# Side-chain swaps in a nanobody against an Acidobacteriota protein

The target is the UDP-glucose/GDP-mannose dehydrogenase C-terminal domain-containing protein from Acidobacteriota.

Target sequence: MLLLGVAYKKDINDVRESPALSIIDRLRAKGADVRYHDPFVEEVRFDDSHTEGGGEALRSVELTDAELKAADCVVIVTDHSGIDYHHVTALAPLIVDTRNALNGDLRRASRARIIRL

Starting nanobody, numbered sequentially along the chain: QVQLVESGGGSVQAGGSLRLSCAASGTKLDRYLVGWFRQAPGKEREGVAALLTFIDEPYYADSVKGRFTVSLDNAKNTVYLQMNSLKPEDTALYYCAAVKVLPGPSEPSGVEEYWGQGTQVTVSA

In silico complex, binder last:
Amino acid sequence: MLLLGVAYKKDINDVRESPALSIIDRLRAKGADVRYHDPFVEEVRFDDSHTEGGGEALRSVELTDAELKAADCVVIVTDHSGIDYHHVTALAPLIVDTRNALNGDLRRASRARIIRL
Amino acid sequence: QVQLVESGGGSVQAGGSLRLSCAASGTKLDRYLVGWFRQAPGKEREGVAALLTFIDEPYYADSVKGRFTVSLDNAKNTVYLQMNSLKPEDTALYYCAAVKVLPGPSEPSGVEEYWGQGTQVTVSA
């Protein structure tokens, strides 16, 4: 599973109060293979033990052809203007759009299965 | 064989409530995105609510936030849509769909998607 956007709001690098971090943490705790891409957030930390120097870290992956094709599901959590959604819709097998980030032209041209809210 | 069966539709006055059910057989819904969709006559099908069942994470369309609630009963293998404060604009044929989002490590590639037949909701002024 690949999450697009982990920032709290569009086009910022603040992850405080972000639901995406809770989603990633809960998915990983249940053994899911979870990655994220966010052009504004290079690294996030998950620290159930709250040790000094931080806990486990996850780094933003690049949106390569290989990453998109290998993802079982792409979930859009934060709509960032820097994300190439045409590239995503051309290569991902399944997209869950929770932010209405994909416009009608993208959805109609998409090779992916799109679940839009 | 996976099947989804919707129920709980009907007619109600504006301001009323209904609870839709999506009962699954042939699979457990705990590794799916389960979505509720609706289509009114002359309109495109639109997403209403969805639940990432694995972690019990809900998503809602802006038009229904605060009025609709999606939930899973694991014991009954059923996803519910509780619809409160219903409006005439909510009149539509409501469908559930389940899309497998967390396949096992050795499961086949490809999109695994199931749809119910739909249940009618009619809200009169």

All structures and binding effects here are model predictions, and none is an experimental finding.

## Trial 1: F54I

Predicted affinity is flat for F54I, in CDR2, and the starting design is retained. Phe54 lies against target Leu27 and Lys30, with a backbone hydrogen bond to Lys30. Ile54 keeps only the Lys30 packing, while binder Leu102 gains contact with target Ala32, which may offset the losses.

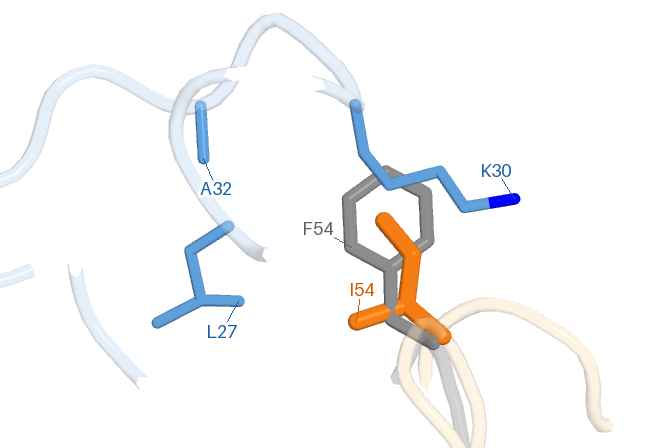
F54I with target Leu27, Lys30 and Ala32, showing the old side chain in gray, the new one in orange and target residues in blue. Only one of the repeated predictions is pictured each time, with dashes for its possible hydrogen bonds; the text follows the consensus of the predictions, so the two can differ.

## Trial 2: V111T/E113L

The V111T/E113L mutant is expected to bind far less avidly than the best design so far. In the binder's CDR3, Val111 rests on target Pro93 and Arg113, and Glu113 forms a salt bridge with that arginine. The mutant has no reliable pose. Lost charge pairing and added polarity at position 111 could both contribute.

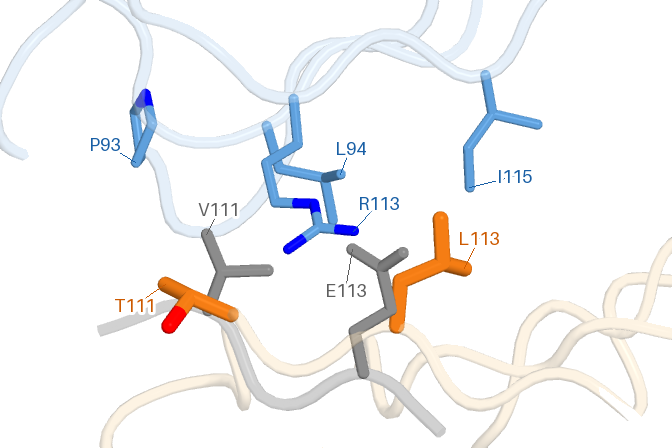
V111T/E113L with target Pro93, Leu94, Arg113 and Ile115.

## Trial 3: K100S

Where K100S is made in CDR3, predicted affinity falls. Lys100 only grazes target Leu94, and the serine variant cannot be placed with confidence, so the contacts do not explain the loss.

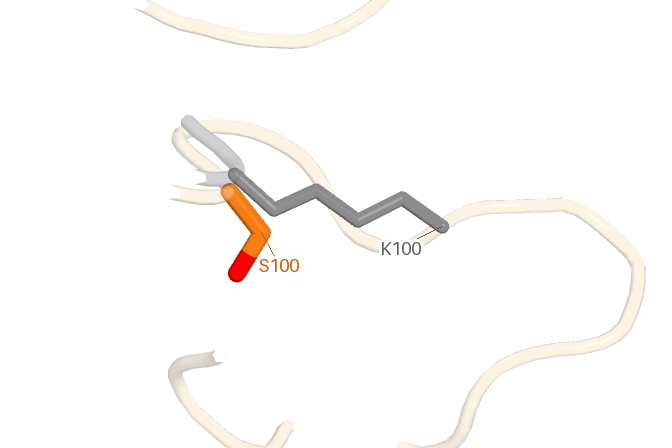
K100S, with no target residue near enough to be drawn.

## Trial 4: L52Q/F54T

If L52Q/F54T is applied, the best design so far is predicted to remain much the better binder. In CDR2, Leu52 lightly touches target Met1 and Leu27, while Phe54 engages Leu27 and Lys30. The variant's binding geometry is uncertain. Polar side chains may suit this largely nonpolar patch poorly, although neither swap is isolated.

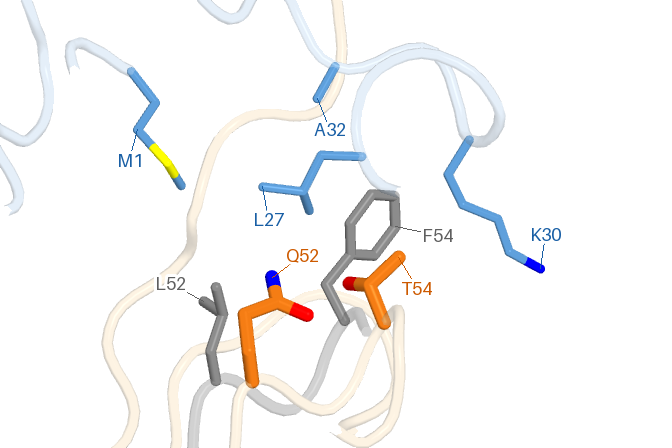
L52Q/F54T with target Met1, Leu27, Lys30 and Ala32.

## Trial 5: L52D

Computed affinity is down for L52D. Asp52 keeps the leucine's faint contact with target Met1 but no longer reaches Leu27, and binder Val101 comes away from target Cys73. A carboxylate is costly to strip of water, which probably makes it a poor neighbour for these hydrophobic residues.

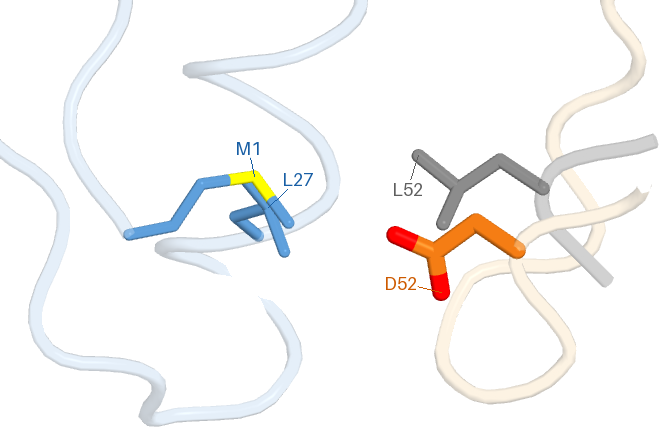
L52D with target Met1 and Leu27.

## Trial 6: I55R/E113M

The I55R/E113M mutant is predicted to bind far more weakly than the best design so far. Ile55 in CDR2 sits against Ile23, Arg26 and Leu27 of a target helix and makes a backbone hydrogen bond to Arg26. No dependable complex emerges for the mutant. The new arginine may be repelled by target Arg26, and methionine cannot preserve the salt bridge to target Arg113, but the effects cannot be separated.

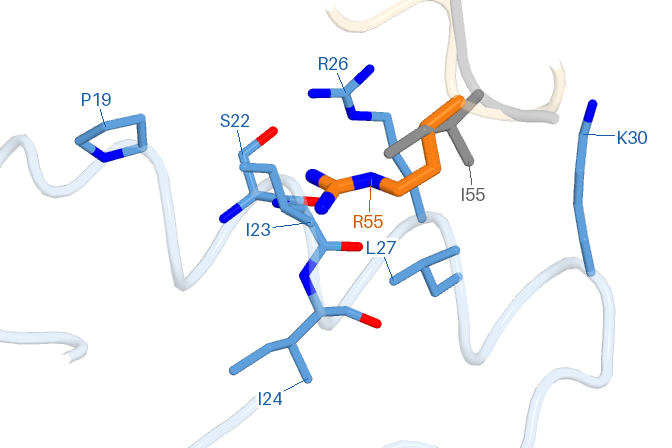
I55R laid onto the earlier design's pose, with target residues including Ile23, Arg26, Leu27 and Lys30.

## Trial 7: E113V

With E113V in place, the binder's modelled affinity drops. Valine removes the carboxylate that pairs with target Arg113, and the resulting pose is unreliable. This single swap suggests that the salt bridge matters, in agreement with both paired swaps that remove binder Glu113.

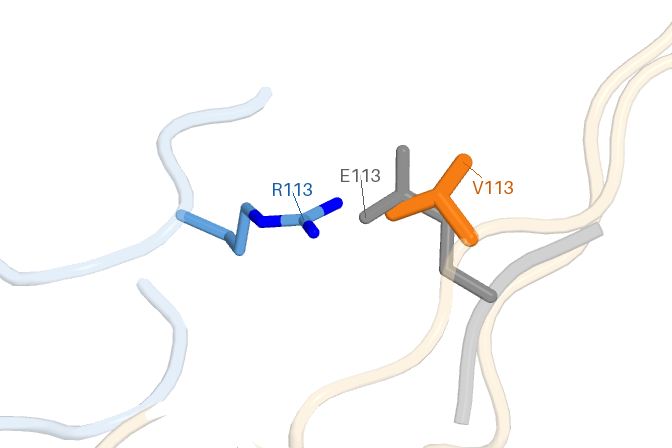
E113V with target Arg113.

## Trial 8: L52Y/Y59D

If L52Y/Y59D goes ahead, the best design so far is expected to be the stronger binder by a wide margin. Tyr59 in CDR2 contacts target Thr98 and Leu117, whereas Leu52 only brushes the target. The variant yields no trustworthy placement. Aspartate gives up the aromatic surface at position 59, and tyrosine may crowd position 52, so either could be responsible.

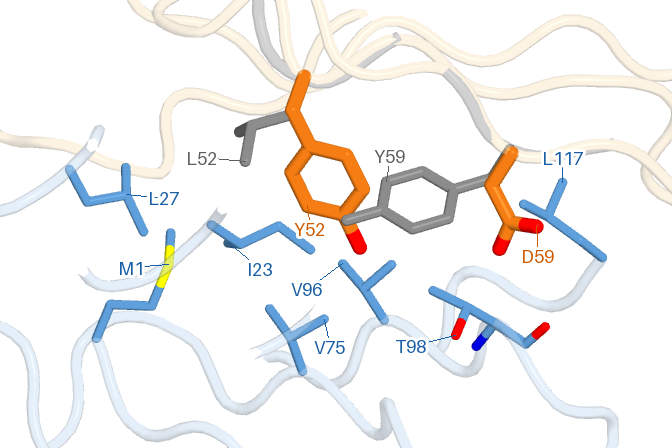
L52Y/Y59D laid onto the earlier design's pose, with target residues including Met1, Leu27, Thr98 and Leu117.

## Trial 9: V111L

Predicted affinity is level for V111L, and the swap is not kept. Leu111 retains the valine's contact with target Arg113 and exchanges Pro93 for Leu94, apparently an even trade of nonpolar packing.

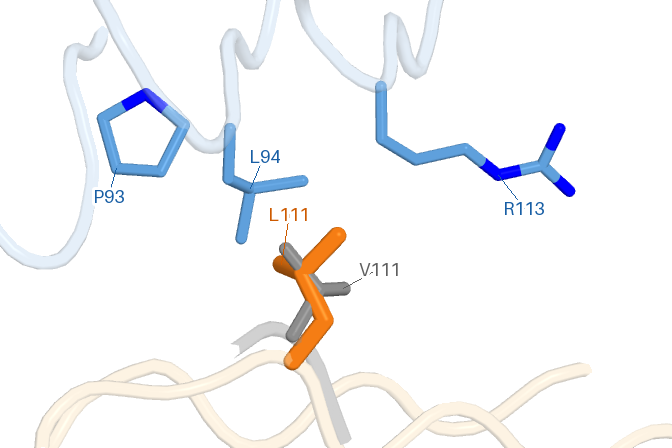
V111L with target Pro93, Leu94 and Arg113.

## Trial 10: F54V/V111F

The F54V/V111F mutant is expected to bind less tightly than the best design so far. Its contacts cannot be assigned reliably. Valine may be too short to replace binder Phe54 against target Leu27 and Lys30, or phenylalanine too bulky beside target Pro93 and Arg113. The trial does not distinguish these explanations.

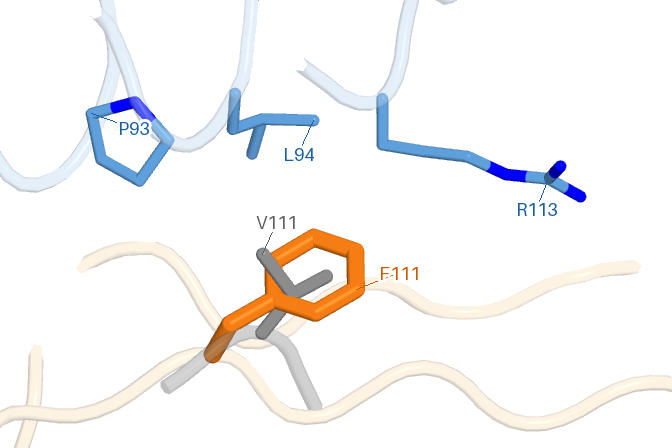
V111F with target Pro93, Leu94 and Arg113.

## Trial 11: A50L

Where A50L is made, predicted affinity climbs, and this variant becomes the best design so far. Ala50 in CDR2 contacts only target Leu117, while the longer leucine also reaches Ile115 on a target strand. Binder Phe37 loses its contact with Ile115, and binder Tyr59 its contact with Leu117. The net gain suggests that leucine fills hydrophobic space that the alanine methyl group leaves open.

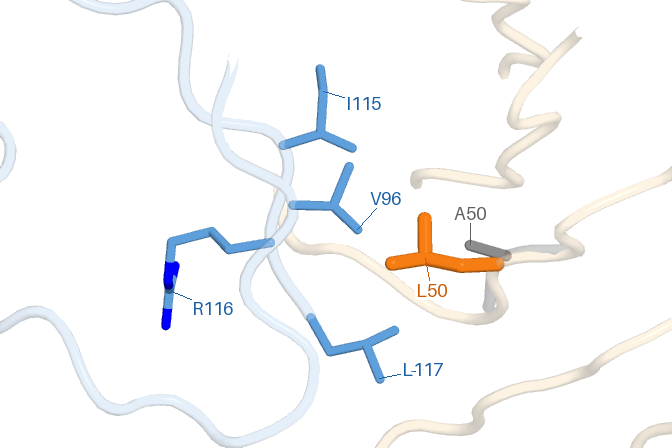
A50L with target Val96, Ile115, Arg116 and Leu117.

## Trial 12: D56Y/E57G

If D56Y/E57G is added in CDR2, the best design so far is predicted to remain the better binder. Asp56 scarcely reaches target Arg26, whereas Tyr56 settles against target Ile23. Gly57, however, loses both the glutamate's salt bridge to Arg26 and its packing against Ile23, and binder Phe54 leaves target Leu27. These losses plausibly outweigh the new aromatic contact, though neither swap is tested alone.

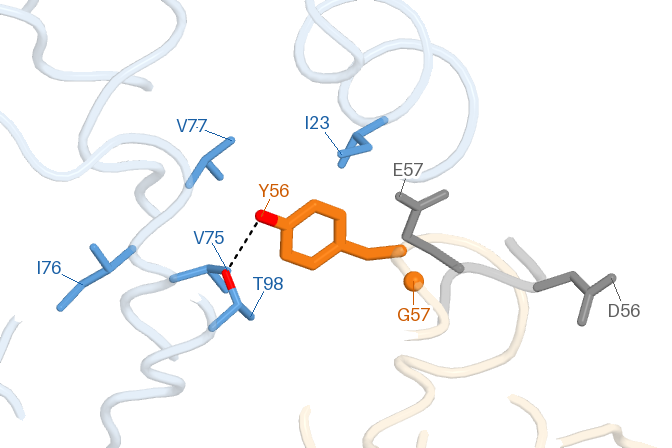
D56Y/E57G, with the old binder laid onto the new pose, beside target residues including Ile23, Val75 and Thr98.

## Trial 13: V111L

Computed affinity is flat for V111L on the Leu50 background, so valine stays. Here Val111 already contacts target Pro93, Leu94 and Arg113. Leucine drops Pro93 and finds no new partner, so its extra length appears to offer nothing.

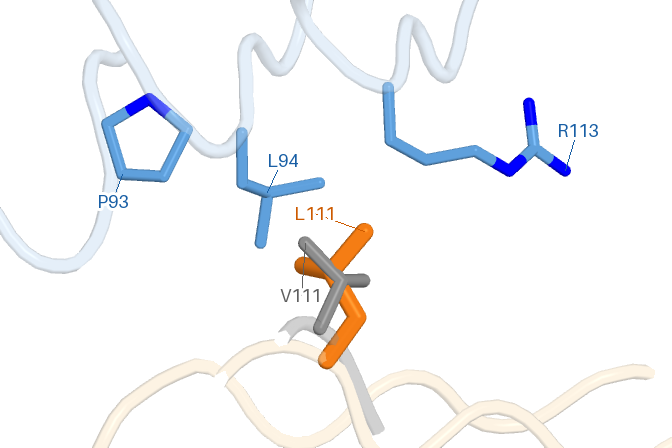
V111L beside target Pro93, Leu94 and Arg113.

## Trial 14: D56H

The D56H mutant is predicted to bind about as well as the best design so far and is not carried forward. Aspartate and histidine both merely skim target Arg26. The negative charge at binder position 56 therefore seems dispensable, which is consistent with Glu57 being the more important acid in this loop.

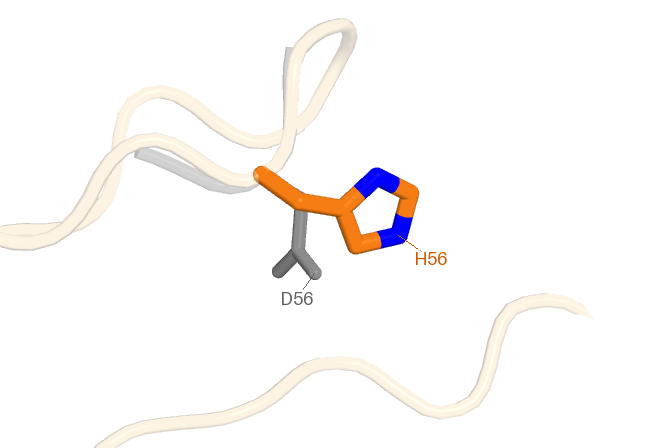
D56H, with no target residue close enough to be shown.

## Trial 15: F54I/P103R

With F54I/P103R in place, modelled affinity rises, and both swaps join the best design so far. Ile54 keeps contact with target Lys30 but gives up Leu27, which binder Leu52 now takes up. Framework Phe37 regains target Ile115. In CDR3, Arg103 lies against target Asp72, as the proline does.

A positive charge near Asp72 may be favorable, although no salt bridge is modelled. The neutral result for F54I in trial 1 points toward P103R, but that trial uses a different background, so the gain can be assigned only to the pair.

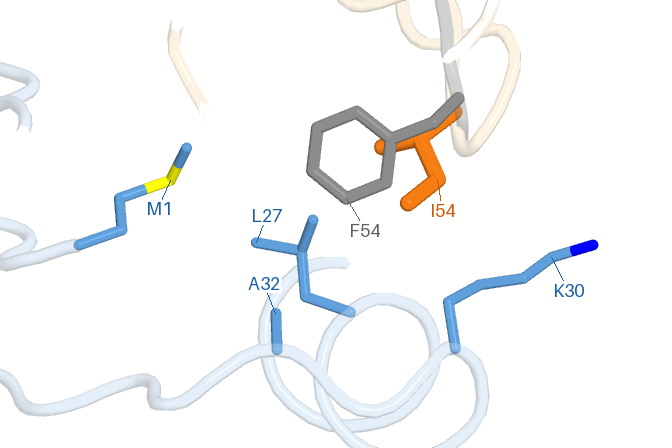
F54I with target Met1, Leu27, Lys30 and Ala32.

## Trial 16: V99I

If V99I is introduced in CDR3, the best design so far is matched in predicted binding, and valine is retained. Both side chains rest on target Leu94 and Ile115, and the added carbon reaches no further residue.

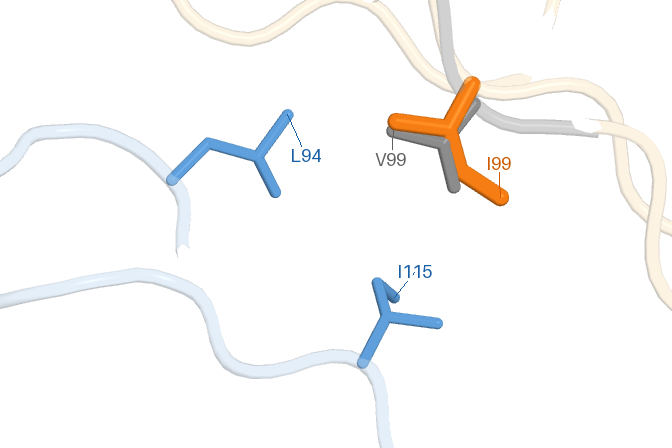
V99I with target Leu94 and Ile115.

## Trial 17: Y59W

Predicted affinity is up for Y59W, and the swap is kept. Tyr59 at this stage contacts only target Thr98, whereas tryptophan spans Thr98 and Ile23. Binder Leu52 also gains target Met1 and binder Val111 gains Pro93, while Leu33 in CDR1 loses Ile115. The larger indole ring probably helps by extending the packing from the target loop to the helix.

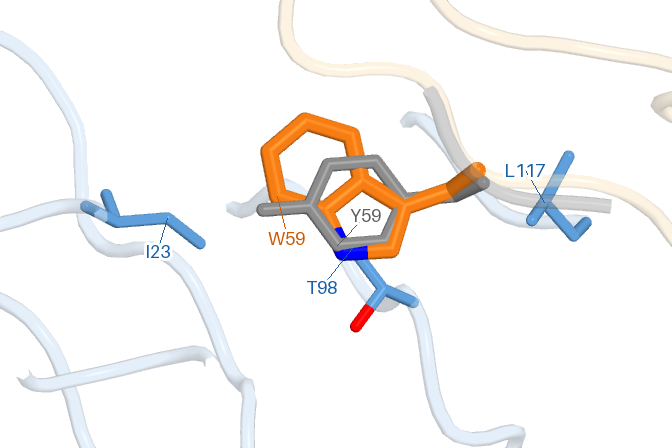
Y59W with target Ile23, Thr98 and Leu117.

## Final design

The overall best design carries A50L/F54I/Y59W/P103R. It is predicted to bind far better than the starting nanobody, and its interface is modelled with confidence.

Final sequence: QVQLVESGGGSVQAGGSLRLSCAASGTKLDRYLVGWFRQAPGKEREGVALLLTIIDEPWYADSVKGRFTVSLDNAKNTVYLQMNSLKPEDTALYYCAAVKVLRGPSEPSGVEEYWGQGTQVTVSA

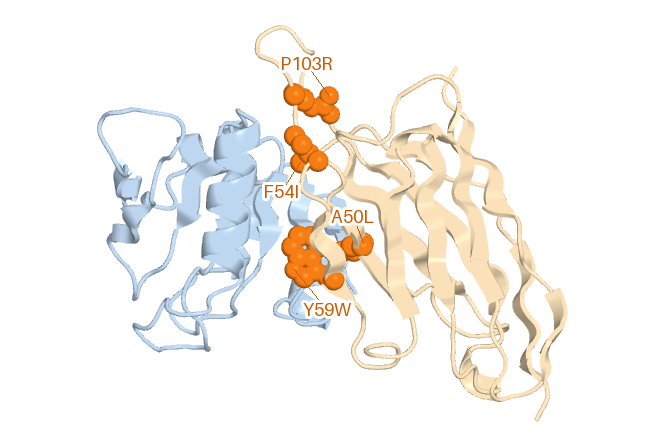
The final complex, with the target in pale blue, the binder in pale orange and the side chains that differ from the start as orange spheres.

## What the target favors

The predictions favor hydrophobic coverage of target Leu94, Val96, Ile115 and Leu117, supplied by binder Leu33, Phe37, Leu50 and Val99. Along the target helix, binder Ile55 covers Ile23, Arg26 and Leu27, and Trp59 spans Ile23 and the nearby loop residue Thr98. The individually supported gains come from larger nonpolar side chains, leucine at position 50 and tryptophan at 59. Added size brings no predicted benefit at 99 or 111, where valine suffices.

Around target Met1 and Lys30, the favored design stays nonpolar, with Leu52, Val101, Leu102 and isoleucine at 54, where phenylalanine also serves. Its charges complement the target: binder Glu57 pairs with Arg26, binder Glu113 pairs with Arg113, and binder Arg103, favored together with Ile54, sits against Asp72.

The predictions argue against aspartate at binder position 52, against a nonpolar replacement for Glu113 and, for unclear reasons, against serine in place of Lys100. Evidence from paired swaps, which is less certain, also disfavors glutamine or tyrosine at 52, small side chains at 54, arginine at 55, glycine at 57, aspartate at 59, and threonine or phenylalanine at 111.